The surface that our starting nanobody covered lay on a DUF6879 domain-containing protein from Nocardiopsaceae. It took in a helix near the N terminus, the loop leading into it, and a neighbouring patch of strands, with acidic side chains scattered around exposed hydrophobic ones.

The target sequence was: MREYLNDDDFTALFRSYRYTAWRLETRRYYGNVGEDKQFQEWLAGKDPGVEWLRPWLGMVREELAKGKRMERVRIVDNPPSDYLRWELWATPYNLAVGEDIRYLSRDHPIVAELPDEDFWIFDSRTLARFEFDGDDVAGIWLDDTPEAVVTALAARDAAWHHALTYTDYLAARVG

The starting nanobody was: DVQLQASGGGSVQAGGSLRLSCVASQNIDDFNFMGWYRQVPGSQRERVALIVRDSTIYAGSVEGRFTISRDNAKNSIYLQMNNLKPEDSAVYYCRALRRRSYWGQGTQVTVSS

Predicted complex (target, then binder):
């Protein structure tokens, strides 16, 4: 009964929301998001550059210049995996265009109350839910069920309340 | 199931106007995506205009000439096409997406030089 968004539909969500976009990230690794070569280069001590991220950053810069917000919480393990270290390496580029990406330890008690799934919610009403096949995104679909939207909003409030900013997360890890 | 009925196509000289209509068989208030697409034989169907909730997006080739709108009371979406060009000739399809896509049957637009 449900249909996955194609790439144009997914991009249209980011181009059309008016006020807020918020993401929950729960996976330890994302296998099919087009960055694996760059991650492997980085692990080998090479500079992978940022060209692979530039289309996303360009769009985000354009949209956030209109006064919108884009925010995420990443649920993460301690100690960090190599993949998390890679995500942390890239995060300053996302912050530079105006994203607010925060970090929440998987050990934090609130995480047991959060859904074990990824989603974007736009303008507190348009919910795009992820489906996975192992580590790979199988698809993203729109769920307009009022209960699902309310559940996502409650998860946003709880996760955002407890998550650390990038800077605070890095400081806590060192200390 | 939602049925979409597209109409308003026809033949027109370059520079002319047409207004496409798409009537849904039931309430469309909750549809997140509603839009118009077009297809020329041998090509993929391309997006022309889209309403995502309260926002509109247009293909670059039609921006400034085409206007998409919706009338929820009439369960309808429209495409006003002004300053038509021969390259706008295509079959135009309306689409509504909620949890799945519903497509209209298409309406032919033919623009002569």
């Amino acid at each position: 009964m449900r249909e996955y968004l194609n790439d144009d539909d997914f991009t249209a969500l980011f181009r059309s929301y008016r006020y807020t976009a918020w993401r929950l990230e729960t996976r330890r690794y994302y296998g099919n998001v087009g960055e694996d070569k760059q991650f492997q280069e980085w692990l080998a001590g090479k500079d992978p550059g940022v060209e692979w991220l530039r289309p996303w950053l360009g769009m985000v810069r354009e949209e956030l210049a209109k006064g919108k917000r884009m925010e995420r919480v990443r649920i993460v393990d301690n100690p960090p995996s190599d993949y998390l270290r890679w995500e942390l390496w890239a995060t300053p580029y996302n912050l530079a265009v105006g994203e607010d990406i925060r970090y929440l330890s998987r050990d934090h008690p609130i995480v047991a109350e959060l859904p074990d799934e990824d989603f974007w919610i736009f303008d507190s009403r348009t919910l795009a839910r992820f489906e996975f096949d192992g580590d790979d995104v199988a698809g993203i679909w729109l769920d307009d069920t009022p209960e699902a939207v309310v559940t996502a909003l409650a998860a946003r409030d709880a996760a955002w309340h407890h998550a650390l900013t990038y800077t605070d997360y890095l400081a806590a890890r060192v200390g | 199931d939602v049925q979409l009925q597209a109409s308003g196509g026809g033949s027109v000289q370059a520079g002319g106007s047409l207004r496409l209509s798409c009537v849904a068989s039931q309430n469309i208030d909750d549809f997140n995506f509603m839009g118009w697409y077009r297809q020329v034989p041998g090509s993929q169907r391309e997006r022309v205009a889209l309403i995502v909730r309260d926002s509109t997006i247009y293909a670059g080739s039609v921006e400034g000439r085409f206007t998409i709108s919706r009338d929820n009371a009439k369960n309808s979406i429209y495409l006003q096409m002004n300053n038509l060009k021969p390259e706008d000739s295509a079959v135009y399809y309306c689409r509504a997406l909620r949890r799945r896509s519903y497509w209209g049957q298409g309406t032919q637009v033919t623009v002569s030089s």

We number residues sequentially along each chain, without an antibody numbering scheme. Every structure and binding effect here was computed rather than measured, and may be mistaken.

At the outset, the binder's CDR1 rested against the target's D9, L13 and L142. CDR2 lay along A12 and S16 of the helix and reached R125 and T126, while CDR3 offered arginines to E3, D9 and D144. Each variant was built on, and compared with, the best design up to that point, which we call the parent sequence.

## Variant 1: R100W

We began in CDR3, where the binder's R100 only grazed the target's M1 and E3. Engineered into the parent sequence, R100W was predicted to loosen binding, and was dropped. The tryptophan did settle against both residues, but the binder's R53 lost its hydrogen bond to the target's T126. Perhaps accommodating the large ring disturbed the fit elsewhere.

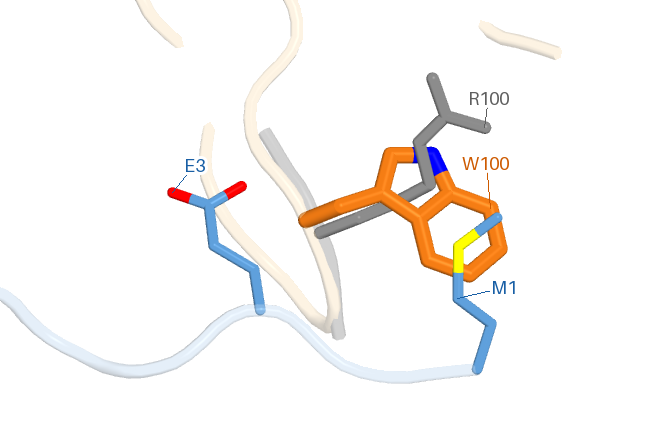
R100W beside the target's M1 and E3, with the old side chain in gray, the new one in orange and target residues in blue. Throughout, dashed lines are the polar contacts of just the one model drawn; a bond that most other predictions lack is treated as absent in the text.

## Variant 2: R95Q

Also in CDR3, R95 formed salt bridges with two target residues, E3 and D9. For the R95Q variant, the predicted affinity declined sharply, and we kept the arginine. The model could no longer place the binder with any confidence. Glutamine is shorter and uncharged, so the likely loss was an anchor that tied the target's N-terminal loop and helix to the binder together.

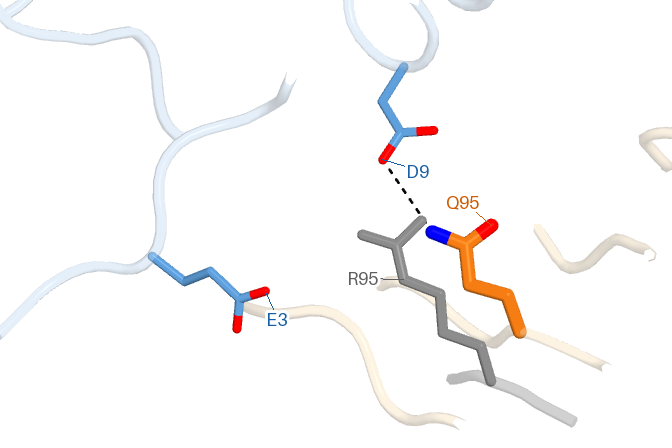
R95Q with the target's E3 and D9.

## Variant 3: N32H

In CDR1, N32 leaned on L142, in a target strand. After N32H, modelled binding improved, and this variant became the parent sequence. The histidine touched the same leucine, so the contacts alone did not explain the gain. A flat ring may simply have covered a hydrophobic side chain better than a small amide did.

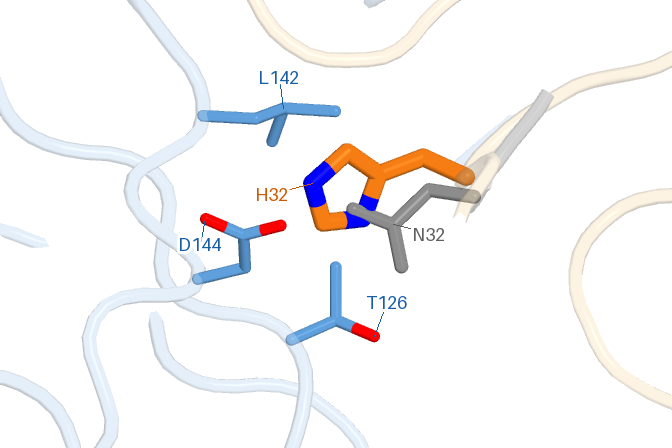
N32H with the target's T126, L142 and D144.

## Variant 4: V52T

V52, in CDR2, sat against S16 on the target helix. Introducing V52T tightened predicted binding, and we carried it forward alongside N32H. Threonine has nearly the shape of valine but adds a hydroxyl, and here it hydrogen-bonded to the backbone of the target's R15 while touching R15 and S16.

The whole pose also shifted. The binder's H32 moved from L142 to L13 and T126, its F33 left L13 and L142, and its framework residue R47 gained a salt bridge with D8. The benefit may have come from this new seating as much as from the hydrogen bond.

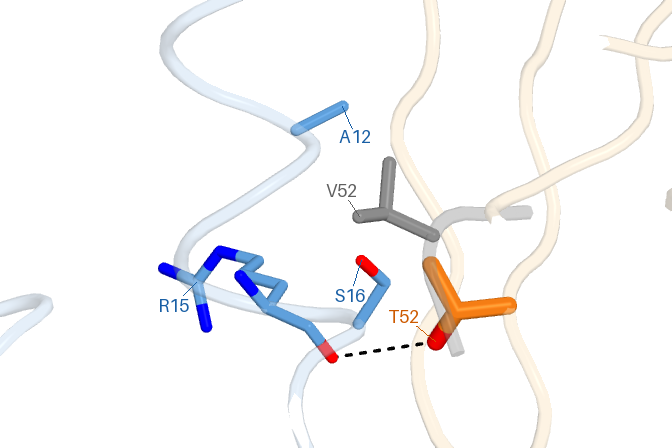
V52T with the target's A12, R15 and S16, the old binder laid onto the new pose.

## Variant 5: S101G

Back in CDR3, S101 held the target's E3 through both backbone and side-chain hydrogen bonds. For S101G, the computed affinity fell steeply, so the serine stayed. Glycine lost both bonds and merely brushed D9. Other contacts rearranged: the binder's L97 reached D9 and L13, its D54 swapped K66 for R18 as a partner, and its R47 lost the bridge to D8. Removing the hydroxyl and making the backbone more flexible probably released the grip on E3.

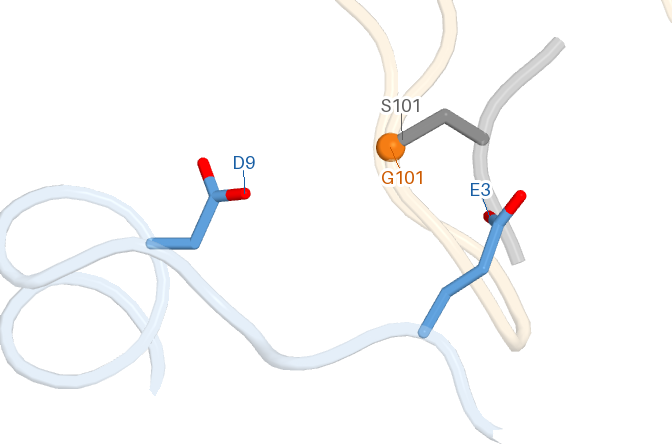
S101G with the target's E3 and D9.

## Variant 6: R53H

In the shifted pose, R53 of CDR2 lay against the target's R18, putting two positive charges close together. Binding after R53H was predicted to be stronger, and the substitution joined the parent sequence. Histidine, mostly uncharged at neutral pH, kept the contact with R18 and presumably relieved the repulsion. Nearby, the binder's L50 replaced I57 against the target's A12.

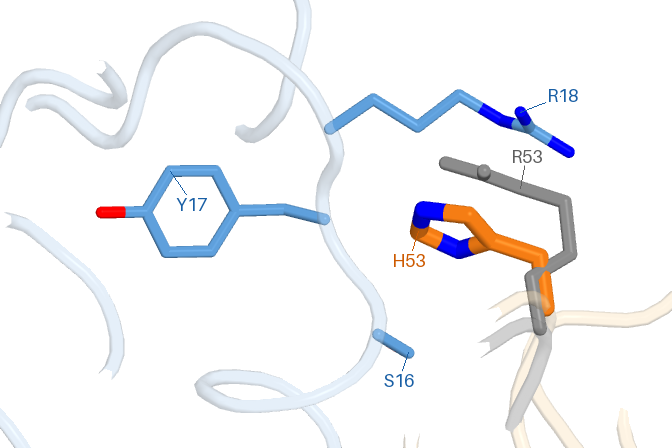
R53H with the target's S16, Y17 and R18.

## Variant 7: S55R

Further along CDR2, S55 made a hydrogen bond to K66, on a second target helix. Placed in the parent sequence, S55R weakened modelled binding and was set aside. The arginine found a salt bridge with the target's E63, but it gave up the hydrogen bond and came close to the positive R15 and K66. The binder's I57 also lost touch with R15. One attractive pairing apparently could not pay for such unfavorable neighbours.

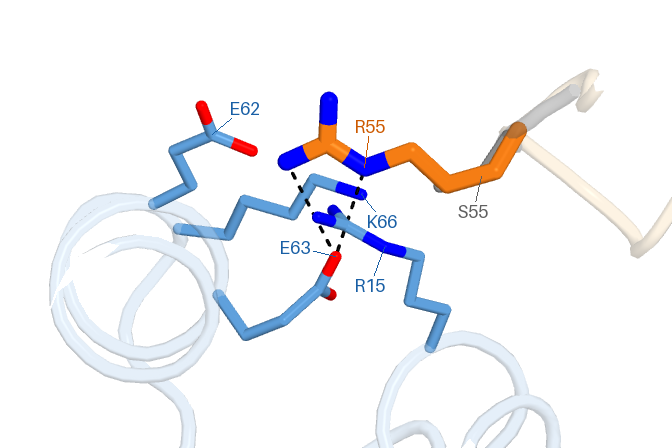
S55R with the target's R15, E62, E63 and K66.

## Variant 8: T52N

We returned to position 52 of CDR2, where the threonine now simply rested on the target's S16. For T52N, the expected affinity dropped a long way, and threonine was retained. Asparagine still touched S16 and even hydrogen-bonded to its backbone, but the binder's R47 came away from D8, and its L50 from A12. A hydrogen bond was evidently not enough. The compact, branched shape shared by valine and threonine may have let CDR2 sit properly along the helix.

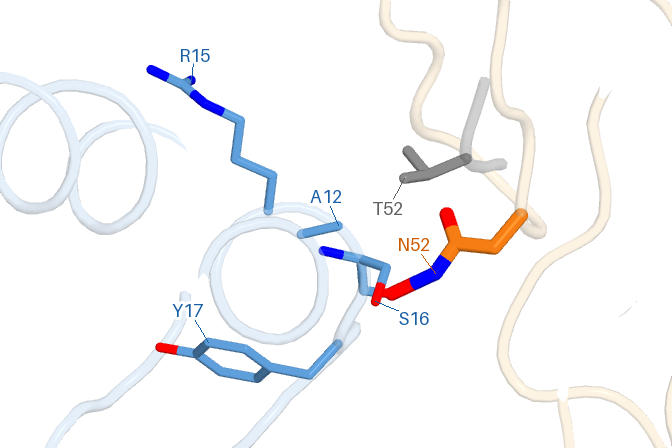
T52N with the target's A12, R15, S16 and Y17.

## Variant 9: L50A

L50, at the start of CDR2, covered the target's A12. After L50A, predicted binding was essentially unchanged, and the parent sequence stood. Alanine made no lasting contact, but the binder's I57 moved back onto A12, and its R47 hydrogen-bonded to the backbone of D8. These neighbours seem to have made up for the missing leucine.

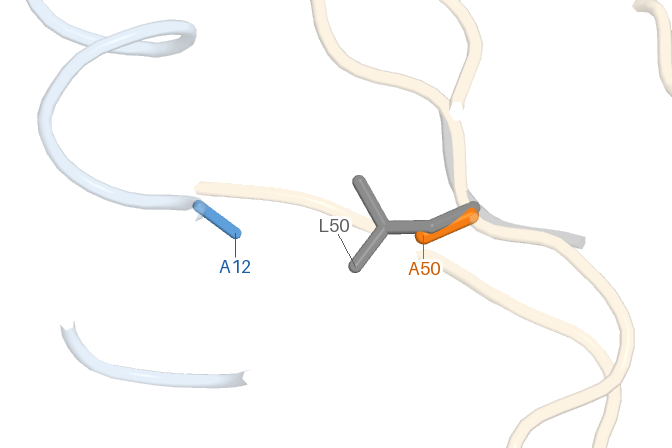
L50A with the target's A12.

## Variant 10: H53S

The histidine at CDR2 position 53 lay against the target's R18. Engineered into the parent sequence, H53S loosened computed binding, so we kept the histidine. Serine had no stable contact with the target. Together with the arginine we saw earlier, this suggested that the position needed enough bulk to reach R18 without bringing a positive charge.

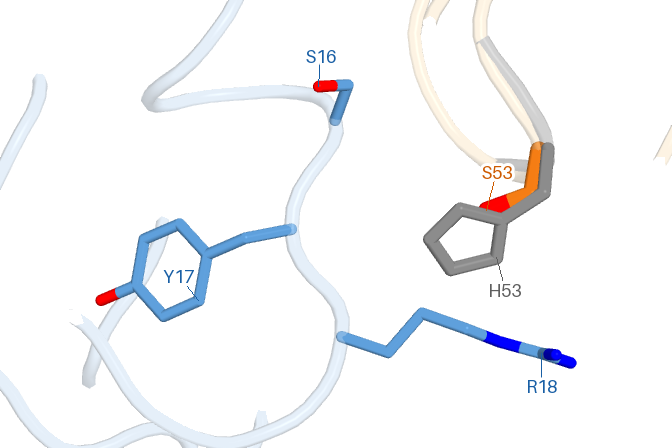
H53S with the target's S16, Y17 and R18.

## Variant 11: R100N

By this point R100 of CDR3 was resting against the target's E3. For R100N, the predicted affinity held steady, and the substitution was not adopted. Asparagine only skimmed M1 and E3, and the binder's R99 lay less closely against D144. The arginine at 100 therefore seemed to contribute little. A small polar replacement was tolerated, whereas bulky tryptophan, in an earlier parent sequence, had not been.

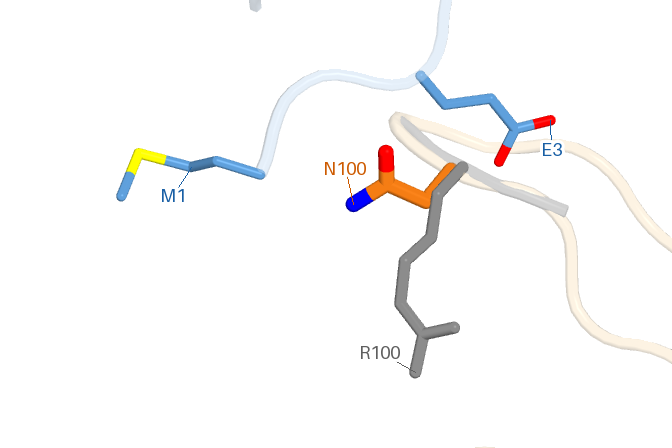
R100N with the target's M1 and E3.

## Variant 12: R99S

Next door in CDR3, R99 lay against the target's D144 and formed a salt bridge with it. Binding after R99S was modelled as about the same, leaving the parent sequence in place. Serine made only glancing contact with L142 and D144, and the binder's I57 and R100 slipped off R15 and E3, respectively. The salt bridge appeared dispensable, possibly because the binder's R98 also paired with D144.

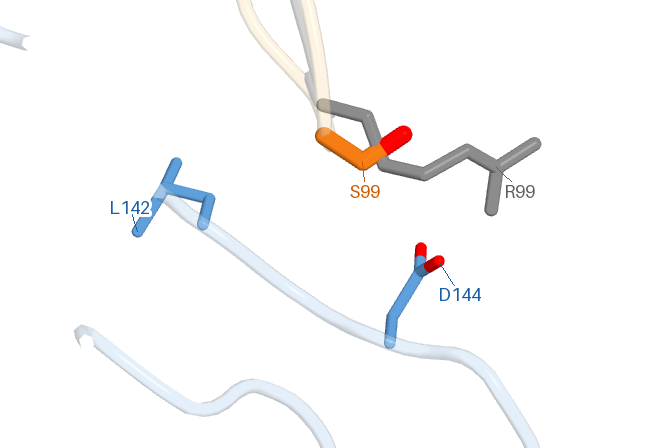
R99S with the target's L142 and D144.

## Variant 13: R99Y

The same CDR3 arginine, with its bridge to the target's D144, was next exchanged for an aromatic residue. The R99Y substitution preserved predicted binding, and again the parent sequence stood. Tyrosine lay across L142 and D144 without any gain to show for it. With charged, small and aromatic side chains faring alike, position 99 looked permissive.

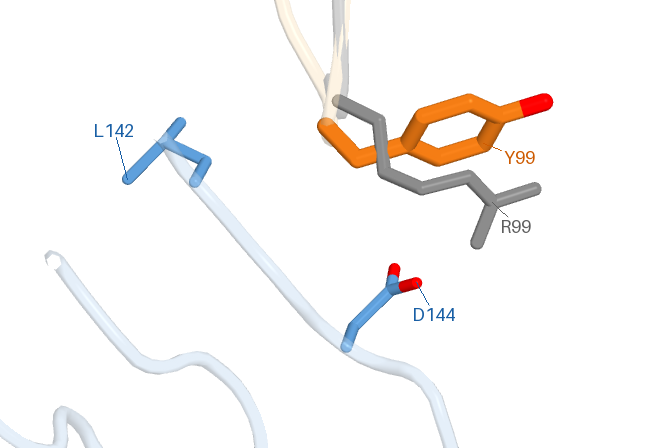
R99Y with the target's L142 and D144.

## Variant 14: R98E

R98 was CDR3's other salt-bridge partner for the target's D144. For the charge reversal R98E, the computed affinity declined, and the arginine remained. Glutamate paired with the target's R125 instead, and its backbone hydrogen-bonded to T126. The binder's H32 gained contacts with Y17, D123 and T126, but its F33 left D9 and its L50 left A12. Exchanging D144 for R125 may have drawn the binder off its seat on the helix.

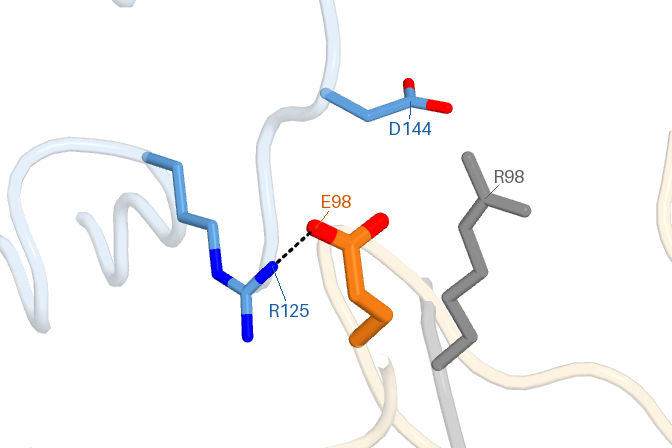
R98E with the target's R125 and D144.

## Variant 15: S101Q

At CDR3 position 101, serine still made its backbone and side-chain hydrogen bonds to the target's E3. After S101Q, predicted binding was reduced, and the substitution was left out. Glutamine kept both kinds of bond and added packing against E3, yet the binder's R95 lost its salt bridge to that residue, and its L50 lost A12. The longer side chain probably held E3 in a way that R95 could not share. Serine seemed to supply the bond that glycine lacked without getting in the way.

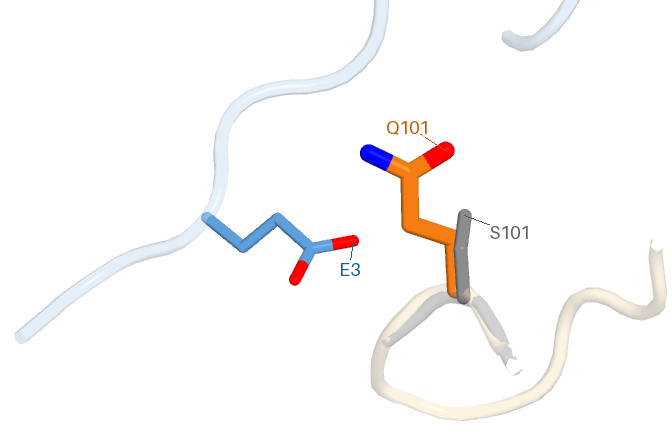
S101Q with the target's E3.

## What the target asked of a binder

The best design overall carried N32H/V52T/R53H. It was predicted to bind far better than the starting nanobody, with a confidently modelled interface.

Its sequence was: DVQLQASGGGSVQAGGSLRLSCVASQNIDDFHFMGWYRQVPGSQRERVALITHDSTIYAGSVEGRFTISRDNAKNSIYLQMNNLKPEDSAVYYCRALRRRSYWGQGTQVTVSS

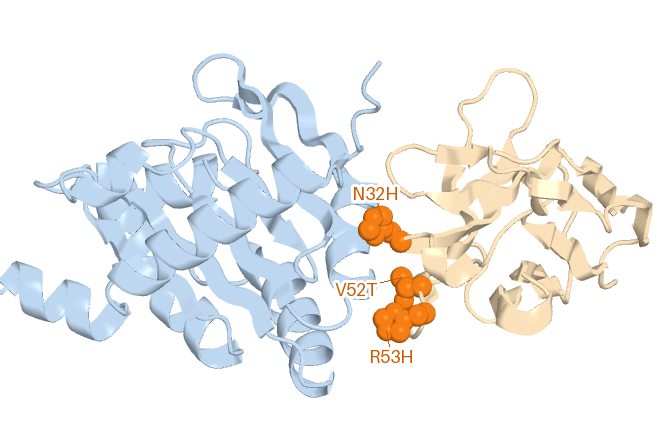
The final complex, with the target in pale blue, the binder in pale orange and the side chains that differ from the start as orange spheres.

The predictions favored, above all, a precise hold on the target's acidic residues. That meant arginine at binder position 95 to bridge E3 and D9, a small hydrogen-bonding serine at 101 for E3, and arginine rather than glutamate at 98, facing D144.

Along the target helix and beside it, they favored compact threonine at binder position 52 against S16, and histidines at 32, against L13 and T126, and at 53, against R18. Serine at 55 suited the target's K66. Binder positions 50 and 99 tolerated the replacements tried, and 100 accepted asparagine.

The things to avoid, by these predictions, were extra positive charge near the target's R15, R18 and K66, asparagine at binder position 52, a side chain too short to reach at 53, and added bulk near E3. Several variants gained a hydrogen bond or salt bridge and still came out weaker in the models, so a new contact had to be weighed against whatever it displaced.